Student: The target is Tail tubular protein A.

Target sequence: MARTIGLSSELEVVNSVLSVTGDAPVQSLDDTYQPVYIIRDMINTESRRLQTEGFWFNTERGVELTTNQVTGTINVPFNILKFEPSDTRYVLRGSEVYDKVERTNLITGPITADLYLMMTFEQLPQSAREYLRTLCRIRYNNEYFGEQSIKGDLQADFQRAKTELDKEHIDNEKINIFEAQAVRNVAFKNRRG

Starting binder: SIDDLSFPEAMEAFTEKYNELLNKKDYEGAKELVRAARDYAERQGFNDSERFDAILERLDEKS

In silico complex, binder last:
Amino acid sequence: MARTIGLSSELEVVNSVLSVTGDAPVQSLDDTYQPVYIIRDMINTESRRLQTEGFWFNTERGVELTTNQVTGTINVPFNILKFEPSDTRYVLRGSEVYDKVERTNLITGPITADLYLMMTFEQLPQSAREYLRTLCRIRYNNEYFGEQSIKGDLQADFQRAKTELDKEHIDNEKINIFEAQAVRNVAFKNRRG
Amino acid sequence: SIDDLSFPEAMEAFTEKYNELLNKKDYEGAKELVRAARDYAERQGFNDSERFDAILERLDEKS
Repeated sequence: MARTIGLSSELEVVNSVLSVTGDAPVQSLDDTYQPVYIIRDMINTESRRLQTEGFWFNTERGVELTTNQVTGTINVPFNILKFEPSDTRYVLRGSEVYDKVERTNLITGPITADLYLMMTFEQLPQSAREYLRTLCRIRYNNEYFGEQSIKGDLQADFQRAKTELDKEHIDNEKINIFEAQAVRNVAFKNRRG
Repeated sequence: SIDDLSFPEAMEAFTEKYNELLNKKDYEGAKELVRAARDYAERQGFNDSERFDAILERLDEKS
């Protein structure tokens, strides 16, 4: 299987996690094979948790959200993980912004918010993929194998991956502050309906 | 088809269609779309059923 230069494929990550128990690698991401299903679900769960923290690759900062002129409401993208408006009077109820002060979902003006959006594995940078790989190896061992002798090594690998992800995040946030386009991608072009 | 898109691409497509249906005041169509998006998200492991259900509840209030 061909892969993107410098990026681990999802299959490689699944096989890395699977290898913790000594199981043979798989040739495809066939969800009918229980270990593959379990590991892919684990990767997705941990990816959601990670991305909810907000990183350069999944955060839109200072987005202007405008009112739908027909409904009078402001709707956020369906893949939103976290909504941080500049004015805390606003909260999400479903996909709609709600004003706690006026007690209405009818919002006259645009509002400004930070949006945390869910990216798939294929849209993650390598440092995030390494974070997930190493974390899921720890979790898979703990839940399905229980091998005590490798726990220290698994934890060391994870701490290294976490450090590299955090470092890259800091570096990219500096670029984002100055240029506003450092992590722009196609998924963020259509932020509003 | 929606299954040919990456998760963020599919969610963006669902969101765009949702806003289009709201613009037409097609609330029954909007509910059907939200159910499809919820089902798709669940297949992809994005378990956010409470948020999708809240959207459906608010659409019921409009219809």

Tutor: All structures and binding outcomes here are predicted from models of the complex, not measured.

Student: What does F46W do in the binder's loop?

Tutor: It is predicted to be harmless, with no real gain, so Phe46 stays. Phenylalanine rests against the target's Arg48 and Leu81; tryptophan keeps Arg48 but trades Leu81 for Phe78 and Asn79. The site seems to accept either ring.

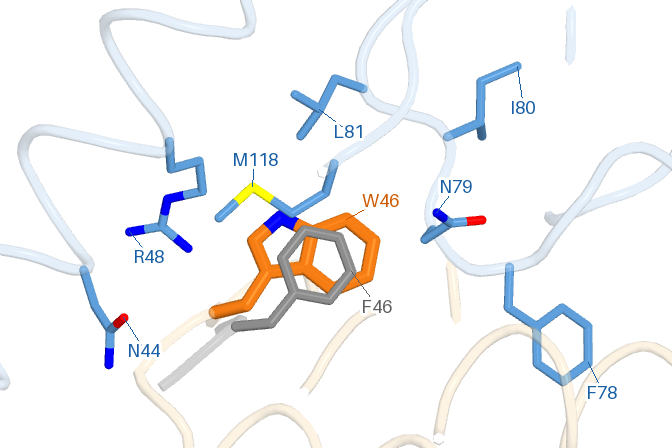
F46W near target Arg48, Phe78, Asn79 and Leu81, with the old side chain gray, the new one orange and target residues blue. Throughout, dashed lines are the polar contacts of just the one model drawn; the text goes by what most predictions agree on, which may be fewer bonds.

Student: And A54E, in helix 3?

Tutor: That is predicted to be very helpful, and it enters the working design. Alanine only grazes the target's Gly94. Glutamate reaches far enough to hydrogen-bond to that backbone and lie against target Arg93, whose positive charge probably suits it. Binder Phe7 and Phe46 also gain contact with target Asn79, though binder Arg58 loses its salt bridge to target Glu96.

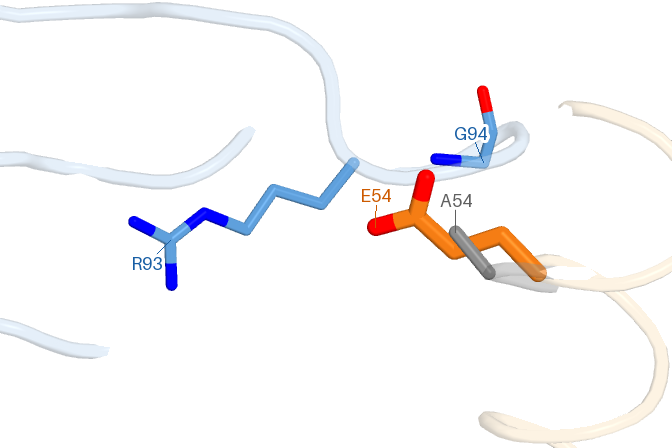
A54E beside target Arg93 and Gly94.

Student: How about E16P+N47S?

Tutor: The pair is predicted to be very harmful, leaving no reliable binding arrangement. Binder Glu16 has no steady target contact, but proline could disrupt helix 1. In the loop, Asn47 hydrogen-bonds through its backbone to target Arg48, and serine might alter that geometry. Either could be responsible.

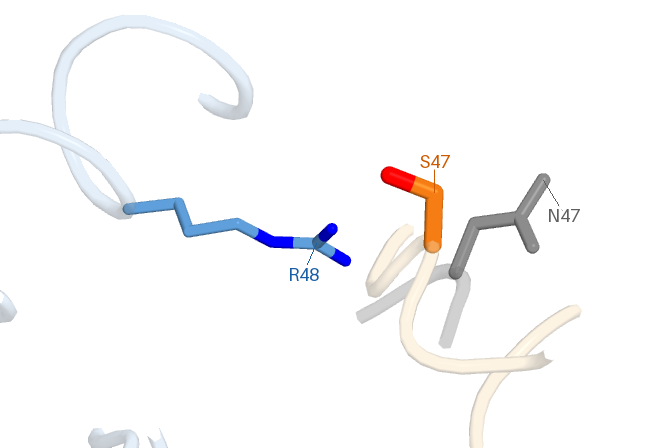
N47S overlaid on the earlier pose, near target Arg48.

Student: What happens with N23H+R58Y?

Tutor: The prediction is strongly harmful, and the binder's placement becomes uncertain. The mutations replace Asn23 in helix 1, which hydrogen-bonds to target Asn68, and Arg58 in helix 3, which lies against target Arg93. Rings may fit these polar sites poorly, but the effects cannot be separated.

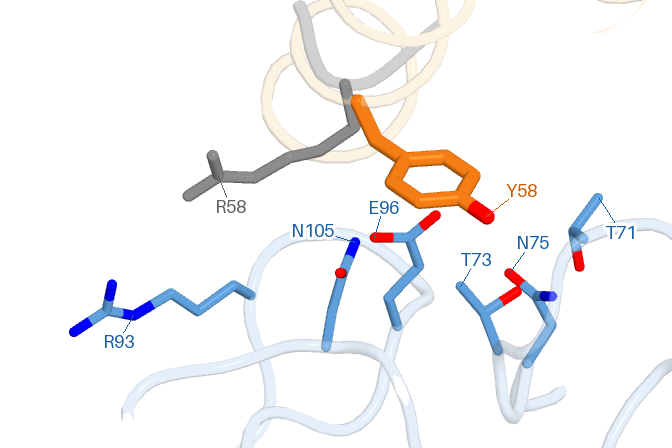
R58Y overlaid on the earlier pose, near target Arg93 and Glu96.

Student: What about F7Y, early in helix 1?

Tutor: It is predicted to be very harmful. Phe7 nestles against the target's Asn79, Met118 and Thr120. Tyrosine gives these up for a hydrogen bond to target Arg48, while binder Phe46 loses target Asn79 and Leu81. The added hydroxyl seems incompatible with the original snug fit.

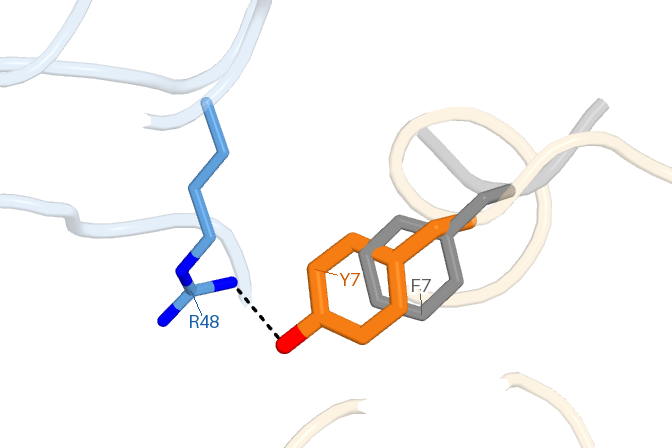
F7Y near target Arg48, with the old binder overlaid on the new pose.

Student: And K25Y, in the loop after that helix?

Tutor: This step is predicted to do great harm. Both side chains touch target Val70, so the local contact explains little. Elsewhere, binder Leu33 loses target Phe78 and binder Phe46 loses target Arg48, hinting at a wider shift.

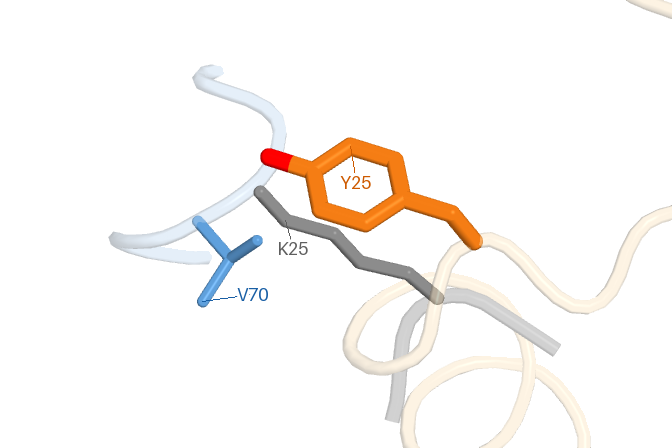
K25Y beside target Val70.

Student: R58K keeps the charge. How does it fare?

Tutor: It is predicted to be highly harmful. Arginine sits against target Arg93 despite their like charges, whereas lysine forms a salt bridge with target Glu96. Meanwhile, binder Glu54 loses Arg93 and binder Lys62 loses its own bridge to Glu96. Arginine's flat tip may help organize this charged cluster.

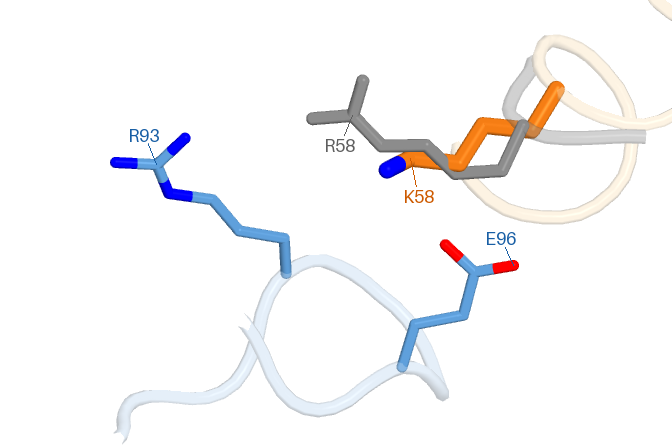
R58K near target Arg93 and Glu96.

Student: What comes of M11Q+G45T?

Tutor: Together they are predicted to be very harmful, with no dependable docking. Met11 in helix 1 covers target Phe78 and Asn79, a job polar glutamine may do poorly. Binder Gly45 just brushes target Asn44, but its loop may need glycine's flexibility. Neither mutation can be singled out.

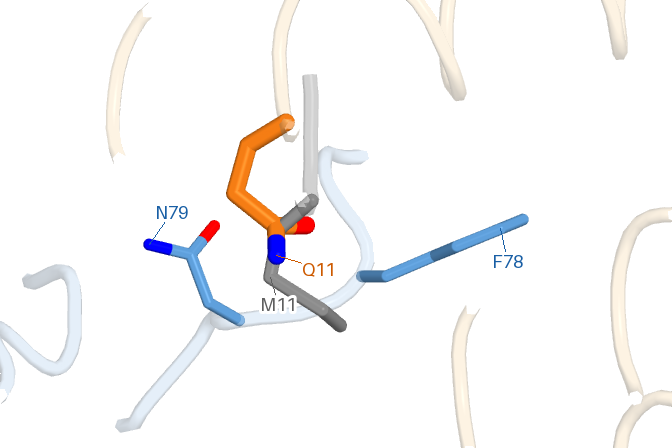
M11Q near target Phe78 and Asn79.

Student: And F46M?

Tutor: Methionine is predicted to be very harmful here. In the working design, Phe46 touches the target's Arg48, Asn79, Leu81 and Met118. Methionine retains only Met118 and adds Thr120, while binder Phe7 loses Met118. Since tryptophan is tolerated in the starting design, an aromatic face seems to matter more than greasiness alone.

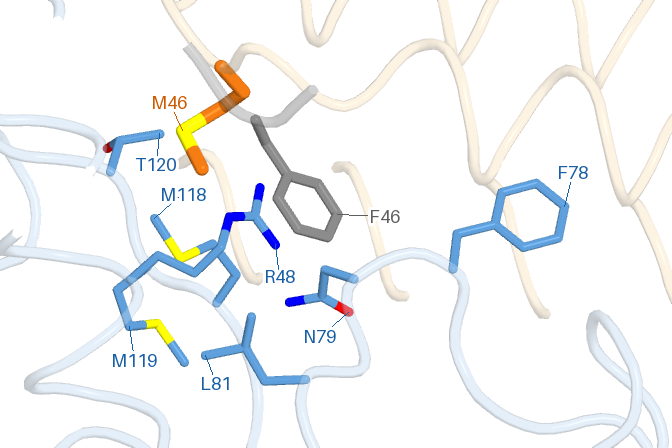
F46M among target Arg48, Asn79, Leu81, Met118 and Thr120.

Student: What does E12R+D48I do?

Tutor: A strongly harmful effect is predicted, and the complex has no trustworthy arrangement. Glu12 in helix 1 makes no lasting target contact. The binder's loop residue Asp48 only skims target Arg48 and Ile80, though it forms a salt bridge with that arginine in the starting design. Both mutations remove negative charge, but the contacts don't settle the cause.

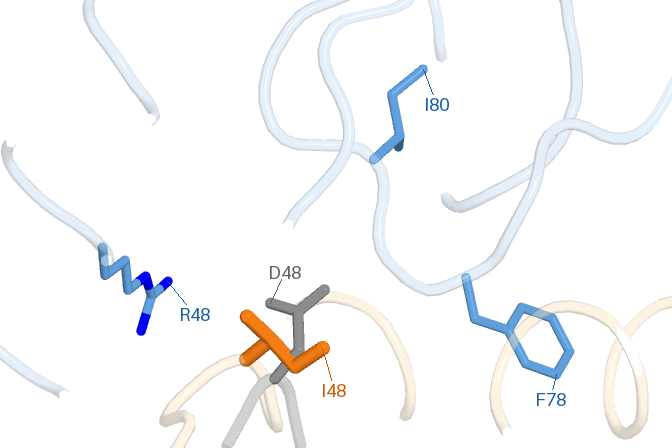
D48I near target Arg48, Phe78 and Ile80.

Student: How about E16R+I55M?

Tutor: This pair is predicted to be helpful, and both join the working design. Binder position 16 has no steady target contact before or after. In helix 3, Met55 touches target Phe78, Gly94 and Ser95, as isoleucine does. Binder Arg51 gains target Ile80 but loses a hydrogen bond to Gly94. Flexible methionine may fit more comfortably, yet neither mutation can claim the credit alone.

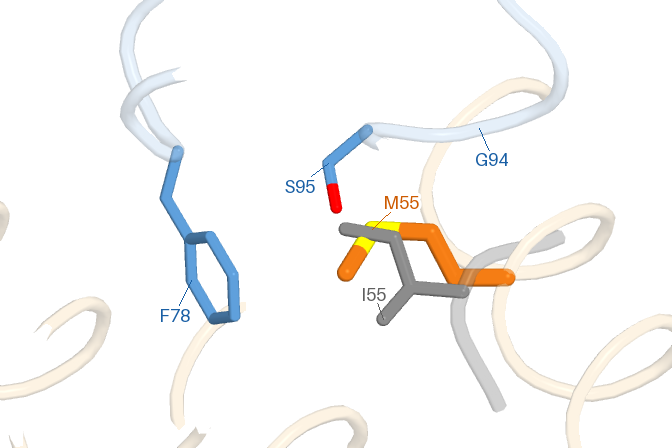
I55M against target Phe78, Gly94 and Ser95.

Student: And R51F, also in helix 3?

Tutor: It is predicted to be harmful. Phenylalanine keeps target Ile80 and Gly94 and lies against Phe78 and Ser95, but cannot replace arginine's hydrogen bond to the Phe78 backbone. Binder Phe46 and Asn47 lose contacts too. That polar anchor appears worth more than added nonpolar surface.

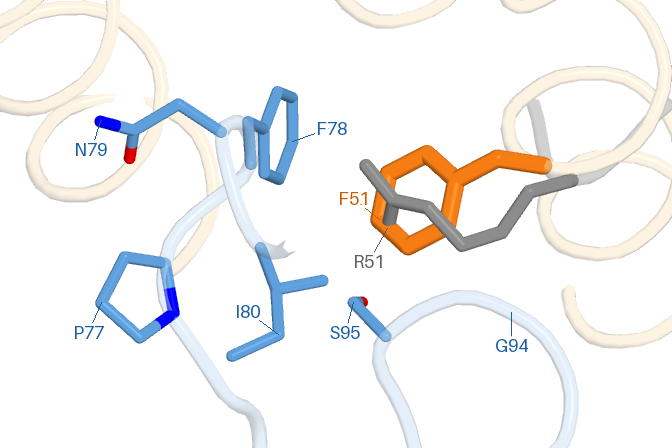
R51F near target Phe78, Ile80, Gly94 and Ser95.

Student: What about L22S, in helix 1?

Tutor: The models predict it to be very harmful. Leucine leans on target Thr71, which small, polar serine hardly reaches, and binder Arg51 loses target Ile80. Leucine's bulk may support both the contact and the helix.

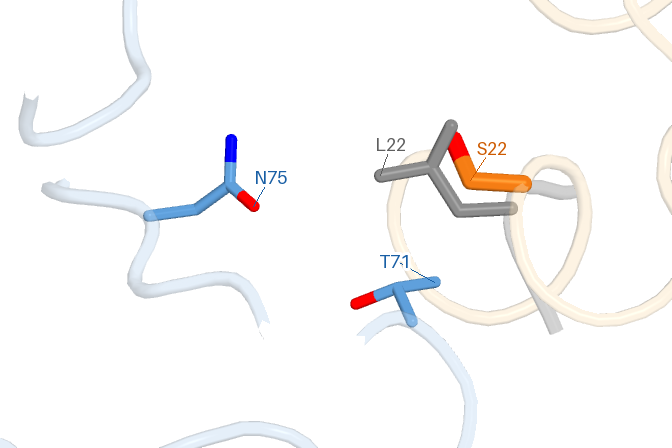
L22S near target Thr71 and Asn75.

Student: And F7Q?

Tutor: Glutamine is predicted to be very harmful, and no convincing placement remains. It removes the ring that sits against target Asn79, Met118 and Thr120. Taken with tyrosine, this suggests the spot prefers a wholly nonpolar side chain.

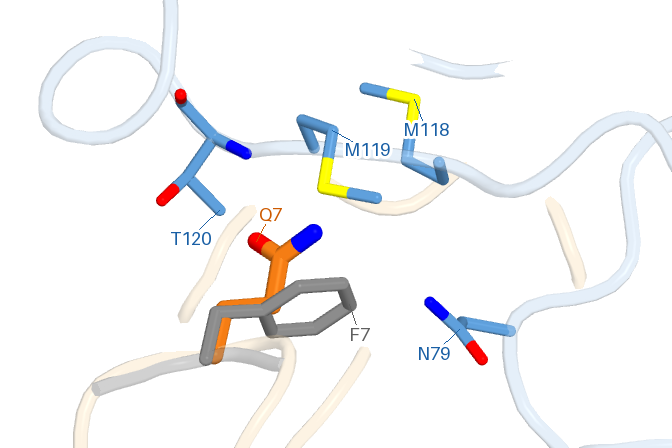
F7Q overlaid on the earlier pose, near target Asn79, Met118 and Thr120.

Student: What does S6D do, just before helix 1?

Tutor: It is predicted to be severely harmful. Serine has only a glancing contact with target Gln123, and aspartate makes a fuller one, so the contacts don't explain the loss. The new charge might be poorly accommodated.

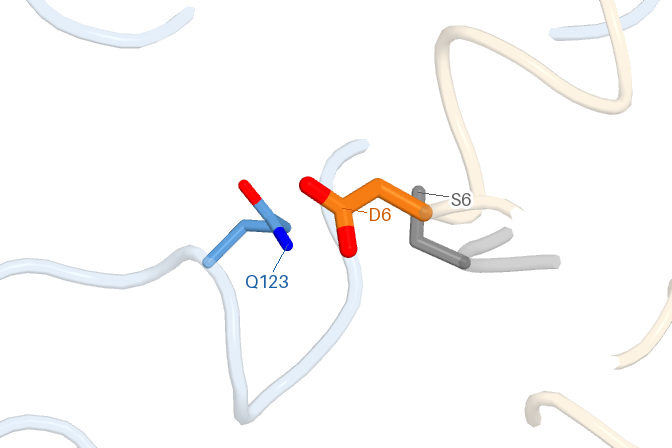
S6D beside target Gln123.

Student: How does V34K fare in helix 2?

Tutor: It is predicted to be very harmful, leaving the binding mode unresolved. Valine sits at the fringe of target Phe78. A long, charged lysine could disturb that nonpolar neighborhood or the binder's own core.

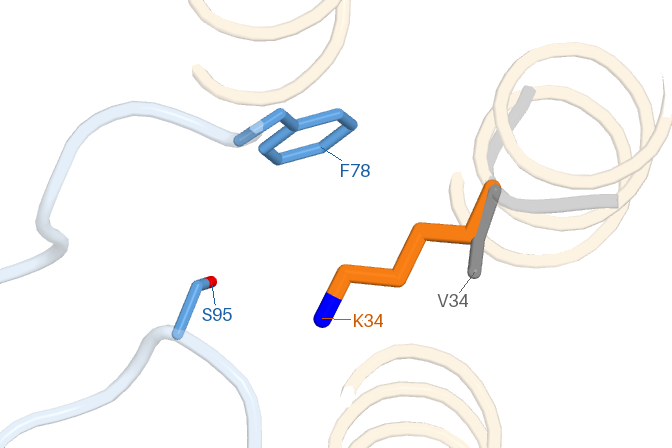
V34K overlaid on the earlier pose, near target Phe78 and Ser95.

Student: And N23S?

Tutor: Serine is predicted to be helpful and goes into the working design. Like asparagine, it hydrogen-bonds to target Asn68 and touches Val70. Binder Tyr18 now meets target Asn75, and binder Asn19 hydrogen-bonds to it, although binder Glu54 loses contact with target Gly94. The shorter side chain may let helix 1 settle closer.

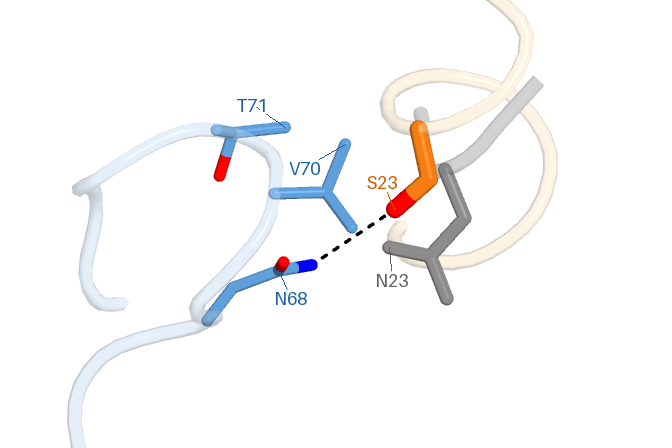
N23S near target Asn68, Val70 and Thr71.

Student: Which design comes out best overall?

Tutor: The one carrying E16R+N23S+A54E+I55M. It is predicted to be far better than the starting binder, with a confidently modeled interface.

Final binder: SIDDLSFPEAMEAFTRKYNELLSKKDYEGAKELVRAARDYAERQGFNDSERFDEMLERLDEKS

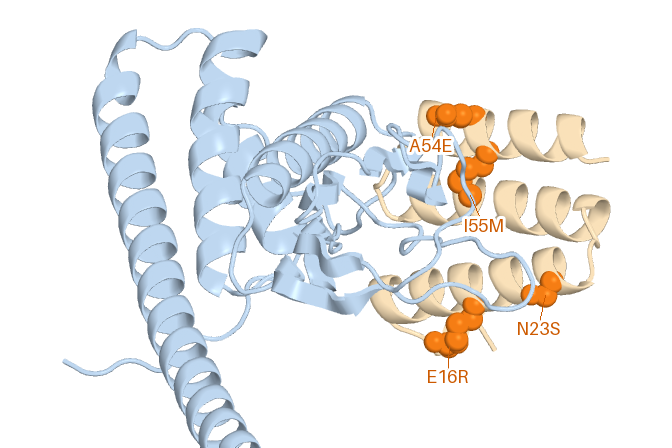
The final complex, with the target pale blue, the binder pale orange and side chains that differ from the start as orange spheres.

Student: So what does this target want from a binder?

Tutor: The predictions favor a largely nonpolar cradle for target Phe78, built from binder Met11, Phe14, Tyr18, Ala37, Phe52 and Met55, with Thr15 and Arg51 hydrogen-bonding to its backbone. Beside it, the target surface around Asn79, Leu81 and Met118 suits phenylalanine at binder position 7 and an aromatic ring at 46.

Around the edges, they favor binder Glu54 and Arg58 next to target Arg93, a small polar side chain at 23 facing target Asn68, and keeping Ser6, Leu22 and Lys25. They disfavor polar groups at 7, lysine at 34 or 58, and giving up the hydrogen bond at 51 for a ring. A new salt bridge or hydrogen bond can come with a worse prediction when neighboring contacts are lost.